# Reshaping a minibinder's interface with coenzyme PQQ synthesis D

The target is coenzyme PQQ synthesis D from Myxococcota, or possibly one domain of it: MSEPSEHATRYRRHPQTAGRIIDGQAFVVTADDNRLHTLNRSATRIWELASAGCTADDAAQMLTEHYAVEFEIARSDAEQCLADLATRRILVRD

The starting design is an 85-residue minibinder: SSEFEEFIKTLAVLFKWLLKQLEEEEEEVSPFQLESLKQLKKALKRELKKFKKEGMTENAEVAEELIKKVDEVIKKLEKILEENQ

The predicted pose of the binder on its target:
């Protein structure tokens, strides 16, 4: 059985976080390390999408709908953003 | 509970923890936390105006208390940073 690609990895919001979007920016508290994070607009949209769970391809498709960007560039940006948010304990990998 | 209520509860815990750390001088001040707190204060002030305009009195009262707490933390962090110059 082949392993799923990195694009098949699903990300969800970390269970020990709480956040609110105000004027297009997410403010997210990571309760386990007592930090407040402010997300830029594209990261905020990815964080919104992750509420129901998303893959890098899902996020890339969403980015092409909101920005003038080619899908492959959006996919690279989405992969980078999702990995960063997971490292910061804002998202988790399913 | 609602996403707003959960966010407010989590913020309250964070602010209580931060104020305790600052009073006990056990943590270094983080400039990145200060900037995030200032952005949050601005955002909460805009939320408060929307709540008042829409007649959401309970949410407005909660937002007012949060703004006071955020401002208290900001002022303490700014004072510590100023004294370290």
């Amino acid at each position: 059985m082949s392993e799923p690609s990195e694009h098949a990895t699903r990300y969800r919001r970390h269970p020990q976080t709480a956040g609110r979007i105000i004027d297009g920016q997410a403010f997210v508290v990571t309760a386990d390390d007592n930090r407040l994070h402010t997300l830029n607009r594209s990261a905020t949209r990815i964080w919104e999408l992750a509420s129901a769970g998303c893959t890098a391809d899902d996020a890339a498709q969403m980015l092409t709908e909101h920005y003038a960007v080619e899908f492959e560039i959006a996919r690279s940006d989405a992969e980078q953003c999702l990995a960063d948010l997971a490292t910061r304990r804002i998202l988790v990998r399913d | 509970s609602s996403e707003f209520e959960e966010f407010i509860k989590t913020l309250a815990v964070l602010f209580k923890w931060l104020l305790k750390q600052l009073e006990e001088e056990e943590e270094e001040v983080s400039p990145f936390q200060l900037e995030s707190l200032k952005q949050l204060k601005k955002a909460l002030k805009r939320e408060l105006k929307k709540f008042k305009k829409e007649g959401m009195t309970e949410n407005a009262e909660v937002a007012e208390e949060l703004i006071k707490k955020v401002d208290e933390v900001i002022k303490k962090l700014e004072k510590i940073l100023e004294e370290n110059q």

The site lies mostly on the target's strands, where Ile22, Phe27, Val29 and Leu36 offer a hydrophobic surface, accompanied by polar Thr38 and charged Arg13 and Arg20. A target loop adds Asp23. The binder meets this site with its first two helices.

All structures and binding outcomes here are computational estimates, and none has been measured. Each variant is built on the best design so far, the incumbent, and compared with it.

## 1. Leu37Glu and Leu40Ala

In binder helix 2, Leu37 rests against target Leu36, and Leu40 against target Phe27 and Leu36. The short version for this pair: far worse predicted binding. No reliable bound structure emerges, and the incumbent stays. Lost hydrophobic packing is a plausible cause, though this variant cannot separate the edits.

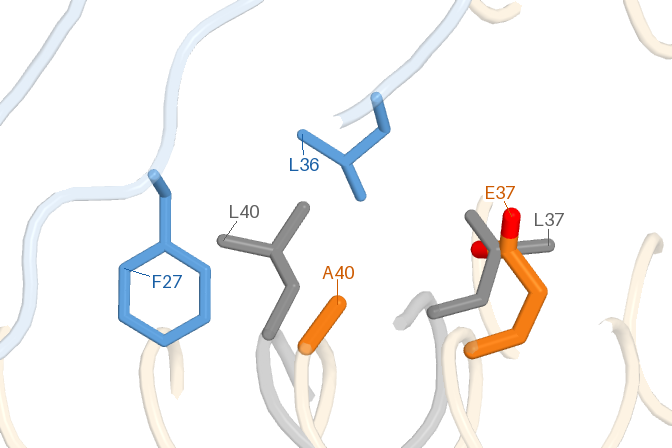
Leu37Glu and Leu40Ala overlaid on the incumbent's pose, with old side chains gray, new ones orange, and target Phe27 and Leu36 blue. Dashes in these pictures mark polar contacts in a single prediction; some don't hold up in repeat predictions, and the text doesn't count them.

## 2. Arg46Lys

Binder Arg46, in helix 2, forms a salt bridge with target Asp23. Carrying Arg46Lys, the binder is predicted to be essentially unchanged in binding, so arginine stays. Lysine preserves the packing and the salt bridge, suggesting that either positive side chain serves.

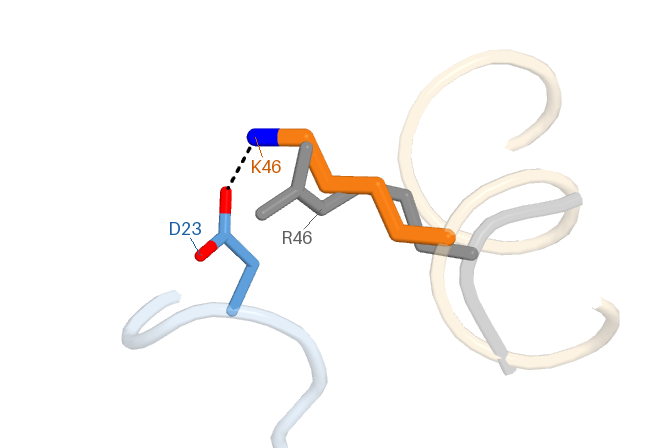
Arg46Lys beside target Asp23.

## 3. Leu37Val

This edit shortens binder Leu37, which leans on target Leu36. Compared with the incumbent, it produces looser predicted binding and is dropped. Valine only grazes target Leu36, so hydrophobic character without reach appears insufficient.

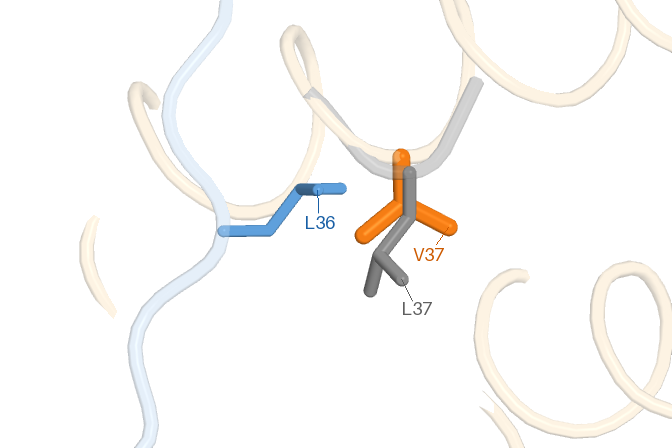
Leu37Val beside target Leu36.

## 4. Leu37Glu

The same binder leucine, packed against target Leu36, now becomes glutamate with no accompanying edit. Relative to the incumbent, this variant is expected to bind far worse, and it is discarded. Glutamate makes little contact with target Leu36, and binder Gln33 loses its hydrogen bond to that residue's backbone. A charge beside this hydrophobic patch seems to unsettle neighboring contacts too.

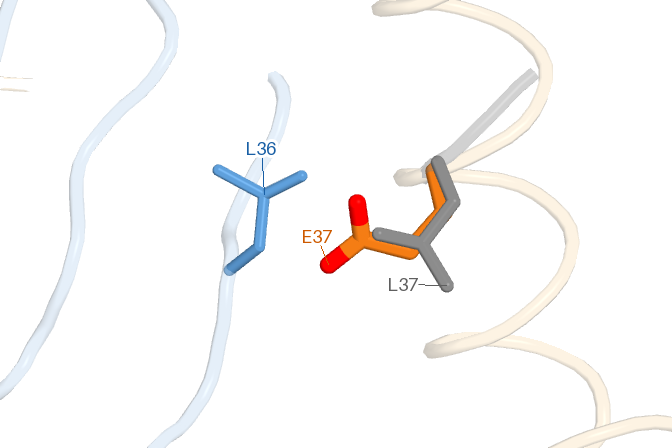
Leu37Glu beside target Leu36.

## 5. Ala43Leu and Glu47Arg

In binder helix 2, Ala43 sits against target Ile22 and Phe27, while Glu47 touches target Ile22 and pairs with target Arg20. Together, the edits sharply decrease predicted affinity, and neither is kept. The binder cannot be placed with confidence. Leucine may crowd the interface, arginine may repel target Arg20, or both.

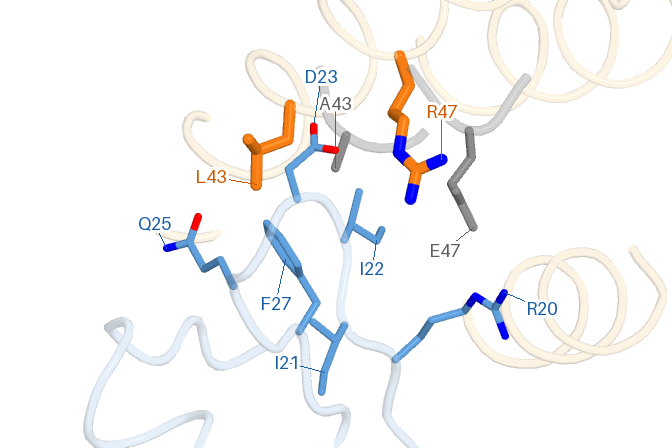
Ala43Leu and Glu47Arg near target Arg20, Ile22, Asp23 and Phe27.

## 6. Gln33Tyr and Glu47Trp

Binder Gln33, in helix 2, hydrogen-bonds to the backbone of target Leu36, and binder Glu47 contacts target Arg20 and Ile22. In short, the variant with these aromatic replacements is predicted to bind far worse, so the incumbent stands. There is no dependable pose to inspect. Trading polar contacts for bulky rings could be responsible, but each edit's share is unknown.

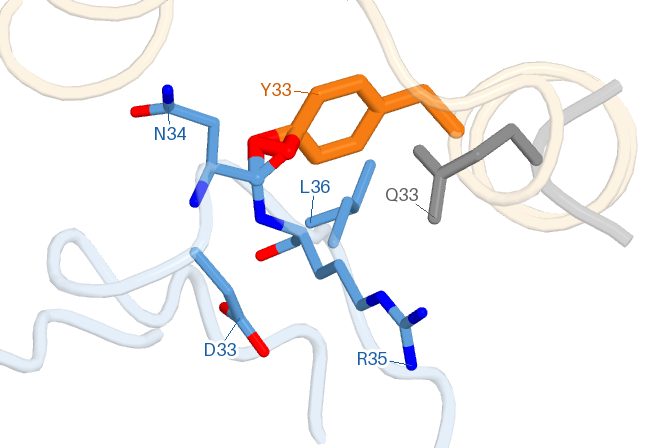
Gln33Tyr near target Asp33, Asn34, Arg35 and Leu36.

## 7. Leu40Ser

Binder Leu40 lies against target Phe27 and Leu36. With serine there, the binder is expected to be severely impaired in binding, and leucine stays. The bound arrangement becomes uncertain. A small polar side chain presumably cannot cover this hydrophobic surface.

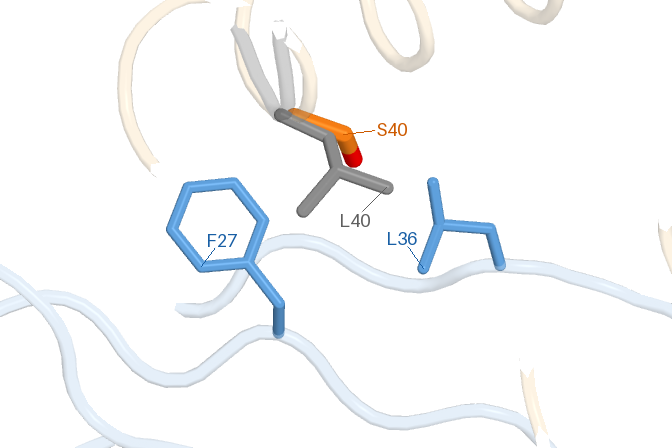
Leu40Ser overlaid on the incumbent's pose, with target Phe27 and Leu36.

## 8. Glu3Asp

Binder Glu3, early in helix 1, forms a salt bridge with target Arg13. Shortening it to aspartate produces roughly equivalent predicted binding, and the incumbent remains. Aspartate has no consistent target contact, which suggests that this salt bridge contributes little.

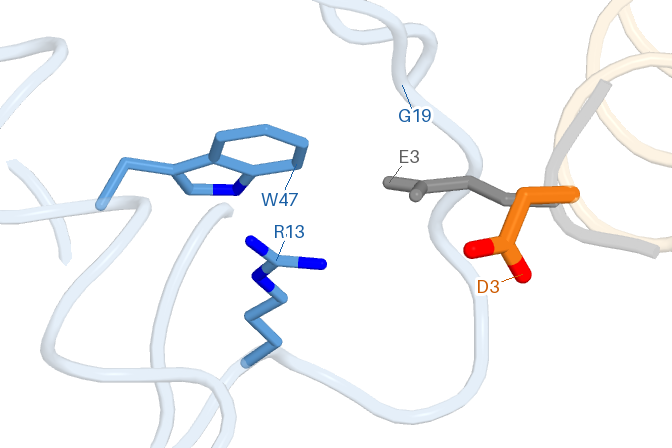
Glu3Asp with target Arg13, Gly19 and Trp47.

## 9. Glu6Phe and Ser36Leu

Binder Glu6, in helix 1, just brushes target Ala18. Binder Ser36, in helix 2, touches target Leu36 and hydrogen-bonds to target Thr38. Against the incumbent, this variant is predicted to bind far worse and is set aside. No trustworthy pose results. Leucine's side chain cannot hydrogen-bond, which may matter, but the new phenylalanine could also be at fault.

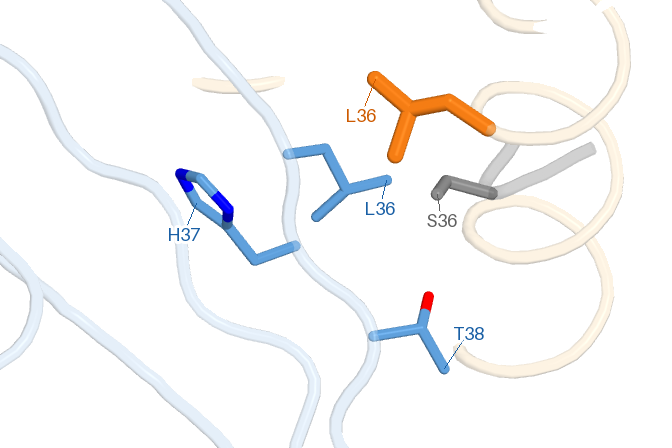
Ser36Leu overlaid on the incumbent's pose, with target Leu36, His37 and Thr38.

## 10. Leu37Asn

Binder Leu37, the neighbor of target Leu36, becomes a neutral polar residue of similar size. The edit decreases modelled affinity and is not retained. Asparagine scarcely meets target Leu36, and binder Gln33 again loses its hydrogen bond. Taken with valine and glutamate, this suggests that the position needs both reach and hydrophobicity, with negative charge especially costly.

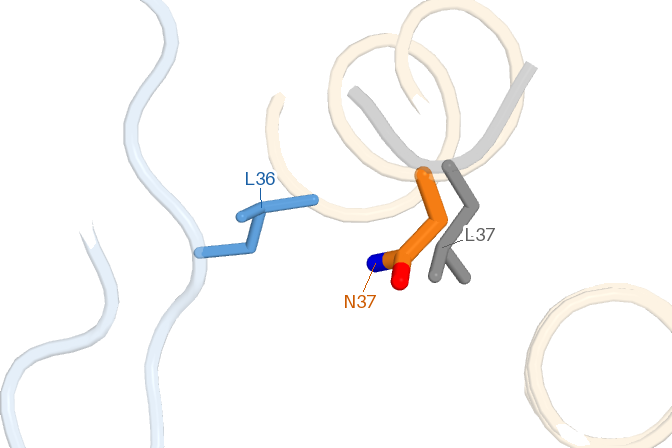
Leu37Asn beside target Leu36.

## 11. Phe4Leu and Ser36Asn

Binder Phe4, in helix 1, rests on target Arg20, while binder Ser36 contacts target Leu36 and Thr38. The short version: better predicted binding, making this variant the incumbent.

Binder Leu4 still touches target Arg20. Binder Asn36 keeps serine's contacts and adds a hydrogen bond to the backbone of target Leu36. An amide reaching the strand's backbone is an appealing explanation, but neither edit is tested alone.

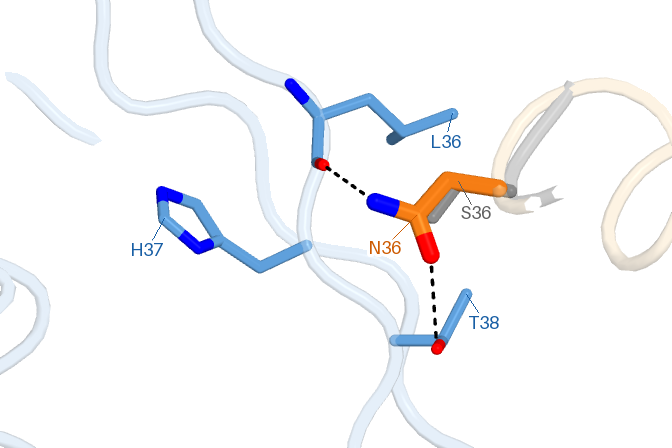
Ser36Asn with target Leu36, His37 and Thr38.

## 12. Thr10Ser

Binder Thr10, in helix 1, touches target Ala18 and Val29. Carrying Thr10Ser, the binder is improved in predicted binding and becomes the incumbent.

Serine keeps only the Val29 contact. Elsewhere, binder Phe7 gains packing against target Val29, binder Leu14 reaches target Arg35, and binder Glu3 recovers its salt bridge with target Arg13, absent in the previous incumbent. Removing a methyl group may let the helix settle more snugly.

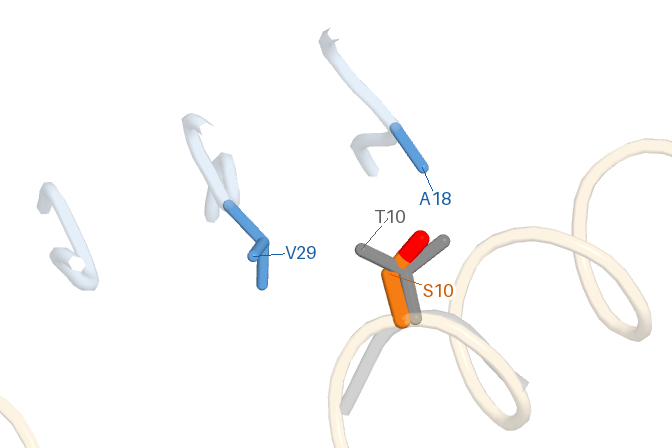
Thr10Ser with target Ala18 and Val29.

## 13. Phe7Leu and Arg46Gln

Binder Phe7, in helix 1, spans target Gly19, Arg20, Phe27 and Val29, and binder Arg46 pairs with target Asp23. The edits greatly decrease computed affinity and are dropped.

Leucine reaches only Arg20, and glutamine touches Asp23 without a salt bridge. Binder Glu3 also loses its salt bridge, although a close approach between the like charges of binder Glu47 and target Asp23 disappears. Lost ring packing and lost charge pairing may both contribute.

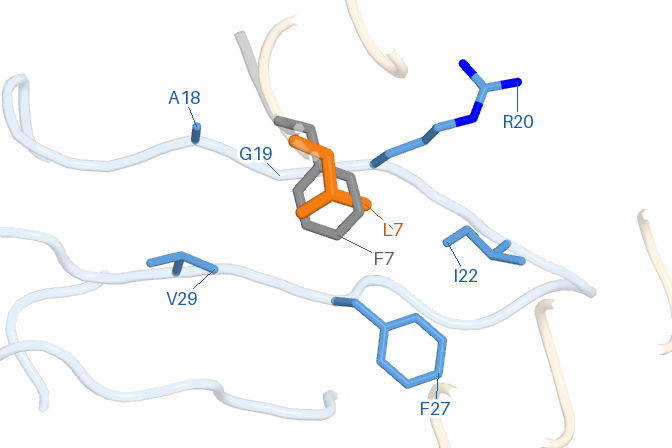
Phe7Leu with target Gly19, Arg20, Phe27, Val29 and their neighbors.

## 14. Asn36Asp

Binder Asn36 hydrogen-bonds to target Thr38 and the backbone of target Leu36. In brief, Asn36Asp is expected to make no real difference to binding, so asparagine stays. Aspartate keeps the packing and the Thr38 bond, but engages the backbone at target Thr38 instead of Leu36. The new bond apparently compensates for the old.

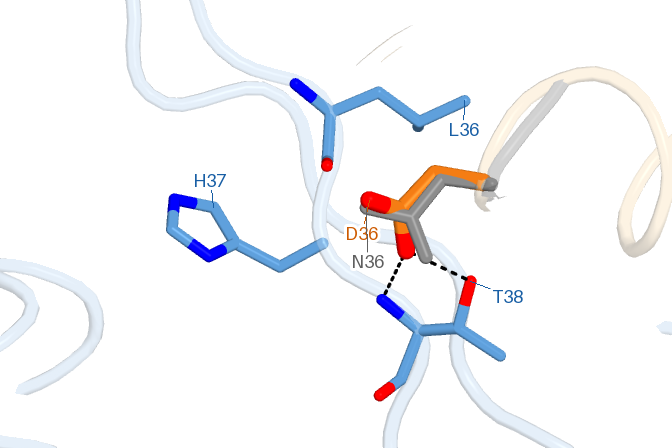
Asn36Asp with target Leu36, His37 and Thr38.

## 15. Ala43Phe

Binder Ala43 sets its methyl group against target Ile22 and Phe27. Relative to the incumbent, the Ala43Phe variant is predicted to bind worse and is rejected. The ring keeps those partners and adds target Asp23 and Gln25, while binder Gln39 gains contact with target Phe27. These contacts do not explain the decline, though crowding is possible.

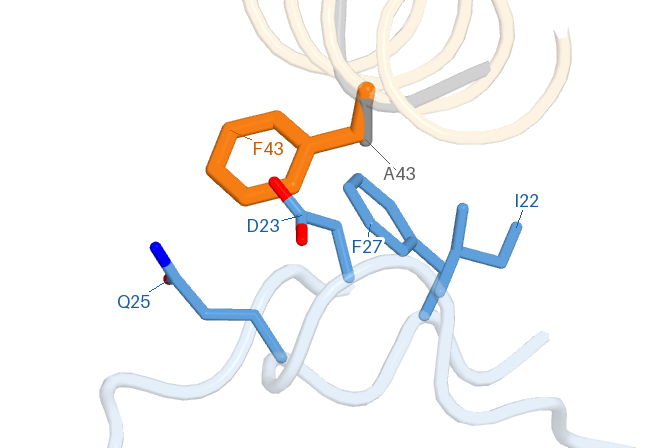
Ala43Phe with target Ile22, Asp23, Gln25 and Phe27.

## 16. Glu6Lys

Binder Glu6 makes only glancing contact with target Ala18. With lysine there, predicted binding is about unchanged, and the incumbent is kept. Lysine does pack against Ala18, but this peripheral position seems indifferent to the sign of its charge.

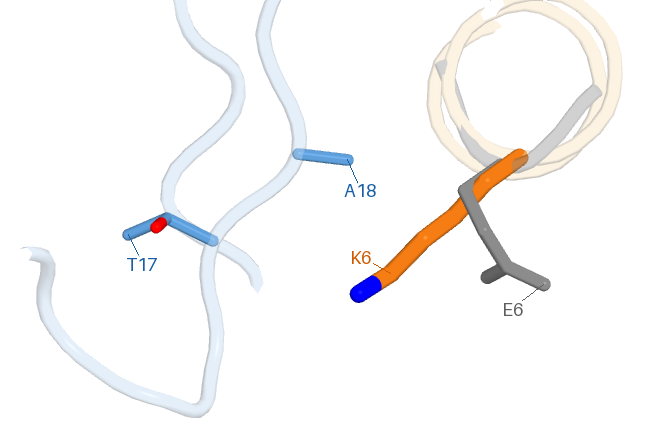
Glu6Lys with target Thr17 and Ala18.

## The resulting design

The best design is variant 12, which carries Phe4Leu, Thr10Ser and Ser36Asn. Its interface is confidently modelled, and it is predicted to bind far better than the starting design.

Its sequence is: SSELEEFIKSLAVLFKWLLKQLEEEEEEVSPFQLENLKQLKKALKRELKKFKKEGMTENAEVAEELIKKVDEVIKKLEKILEENQ

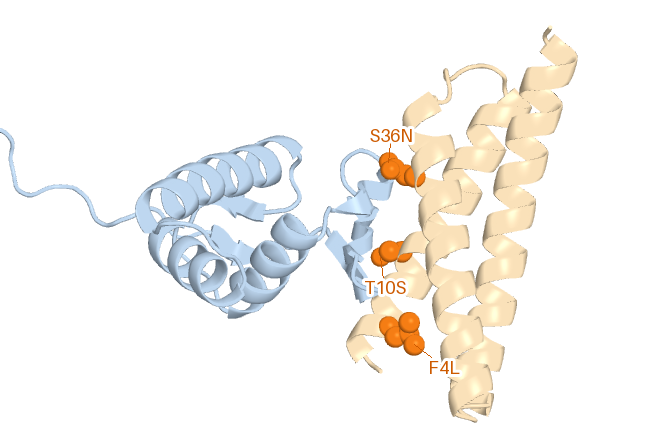
The final complex, with the target pale blue, the binder pale orange, and the Phe4Leu, Thr10Ser and Ser36Asn side chains as orange spheres.

## What this target wants from a binder

The predictions favor a hydrophobic center, with binder Leu37 against target Leu36 and binder Leu40 against target Phe27 and Leu36. They disfavor shorter, polar or negatively charged replacements at binder position 37, and serine at 40. Binder Phe7 also looks worth keeping for its broad packing, although it is only edited as part of a pair.

Beside this center, the predictions favor small side chains: serine over threonine at binder position 10, and alanine over phenylalanine at 43. At binder position 36, asparagine or aspartate can hydrogen-bond to the target strand, though asparagine's predicted gain is seen only alongside Phe4Leu.

At the rim, arginine or lysine at binder position 46 suits target Asp23, and binder positions 3 and 6 tolerate the charged replacements tried. Both pairs that replace binder Glu47 with a larger residue fare badly, but its role is unresolved, since the final model lacks its salt bridge to target Arg20. Overall, the predictions favor preserving the hydrophobic center, offering hydrogen bonds to the strand, and avoiding extra bulk where a small residue already fits.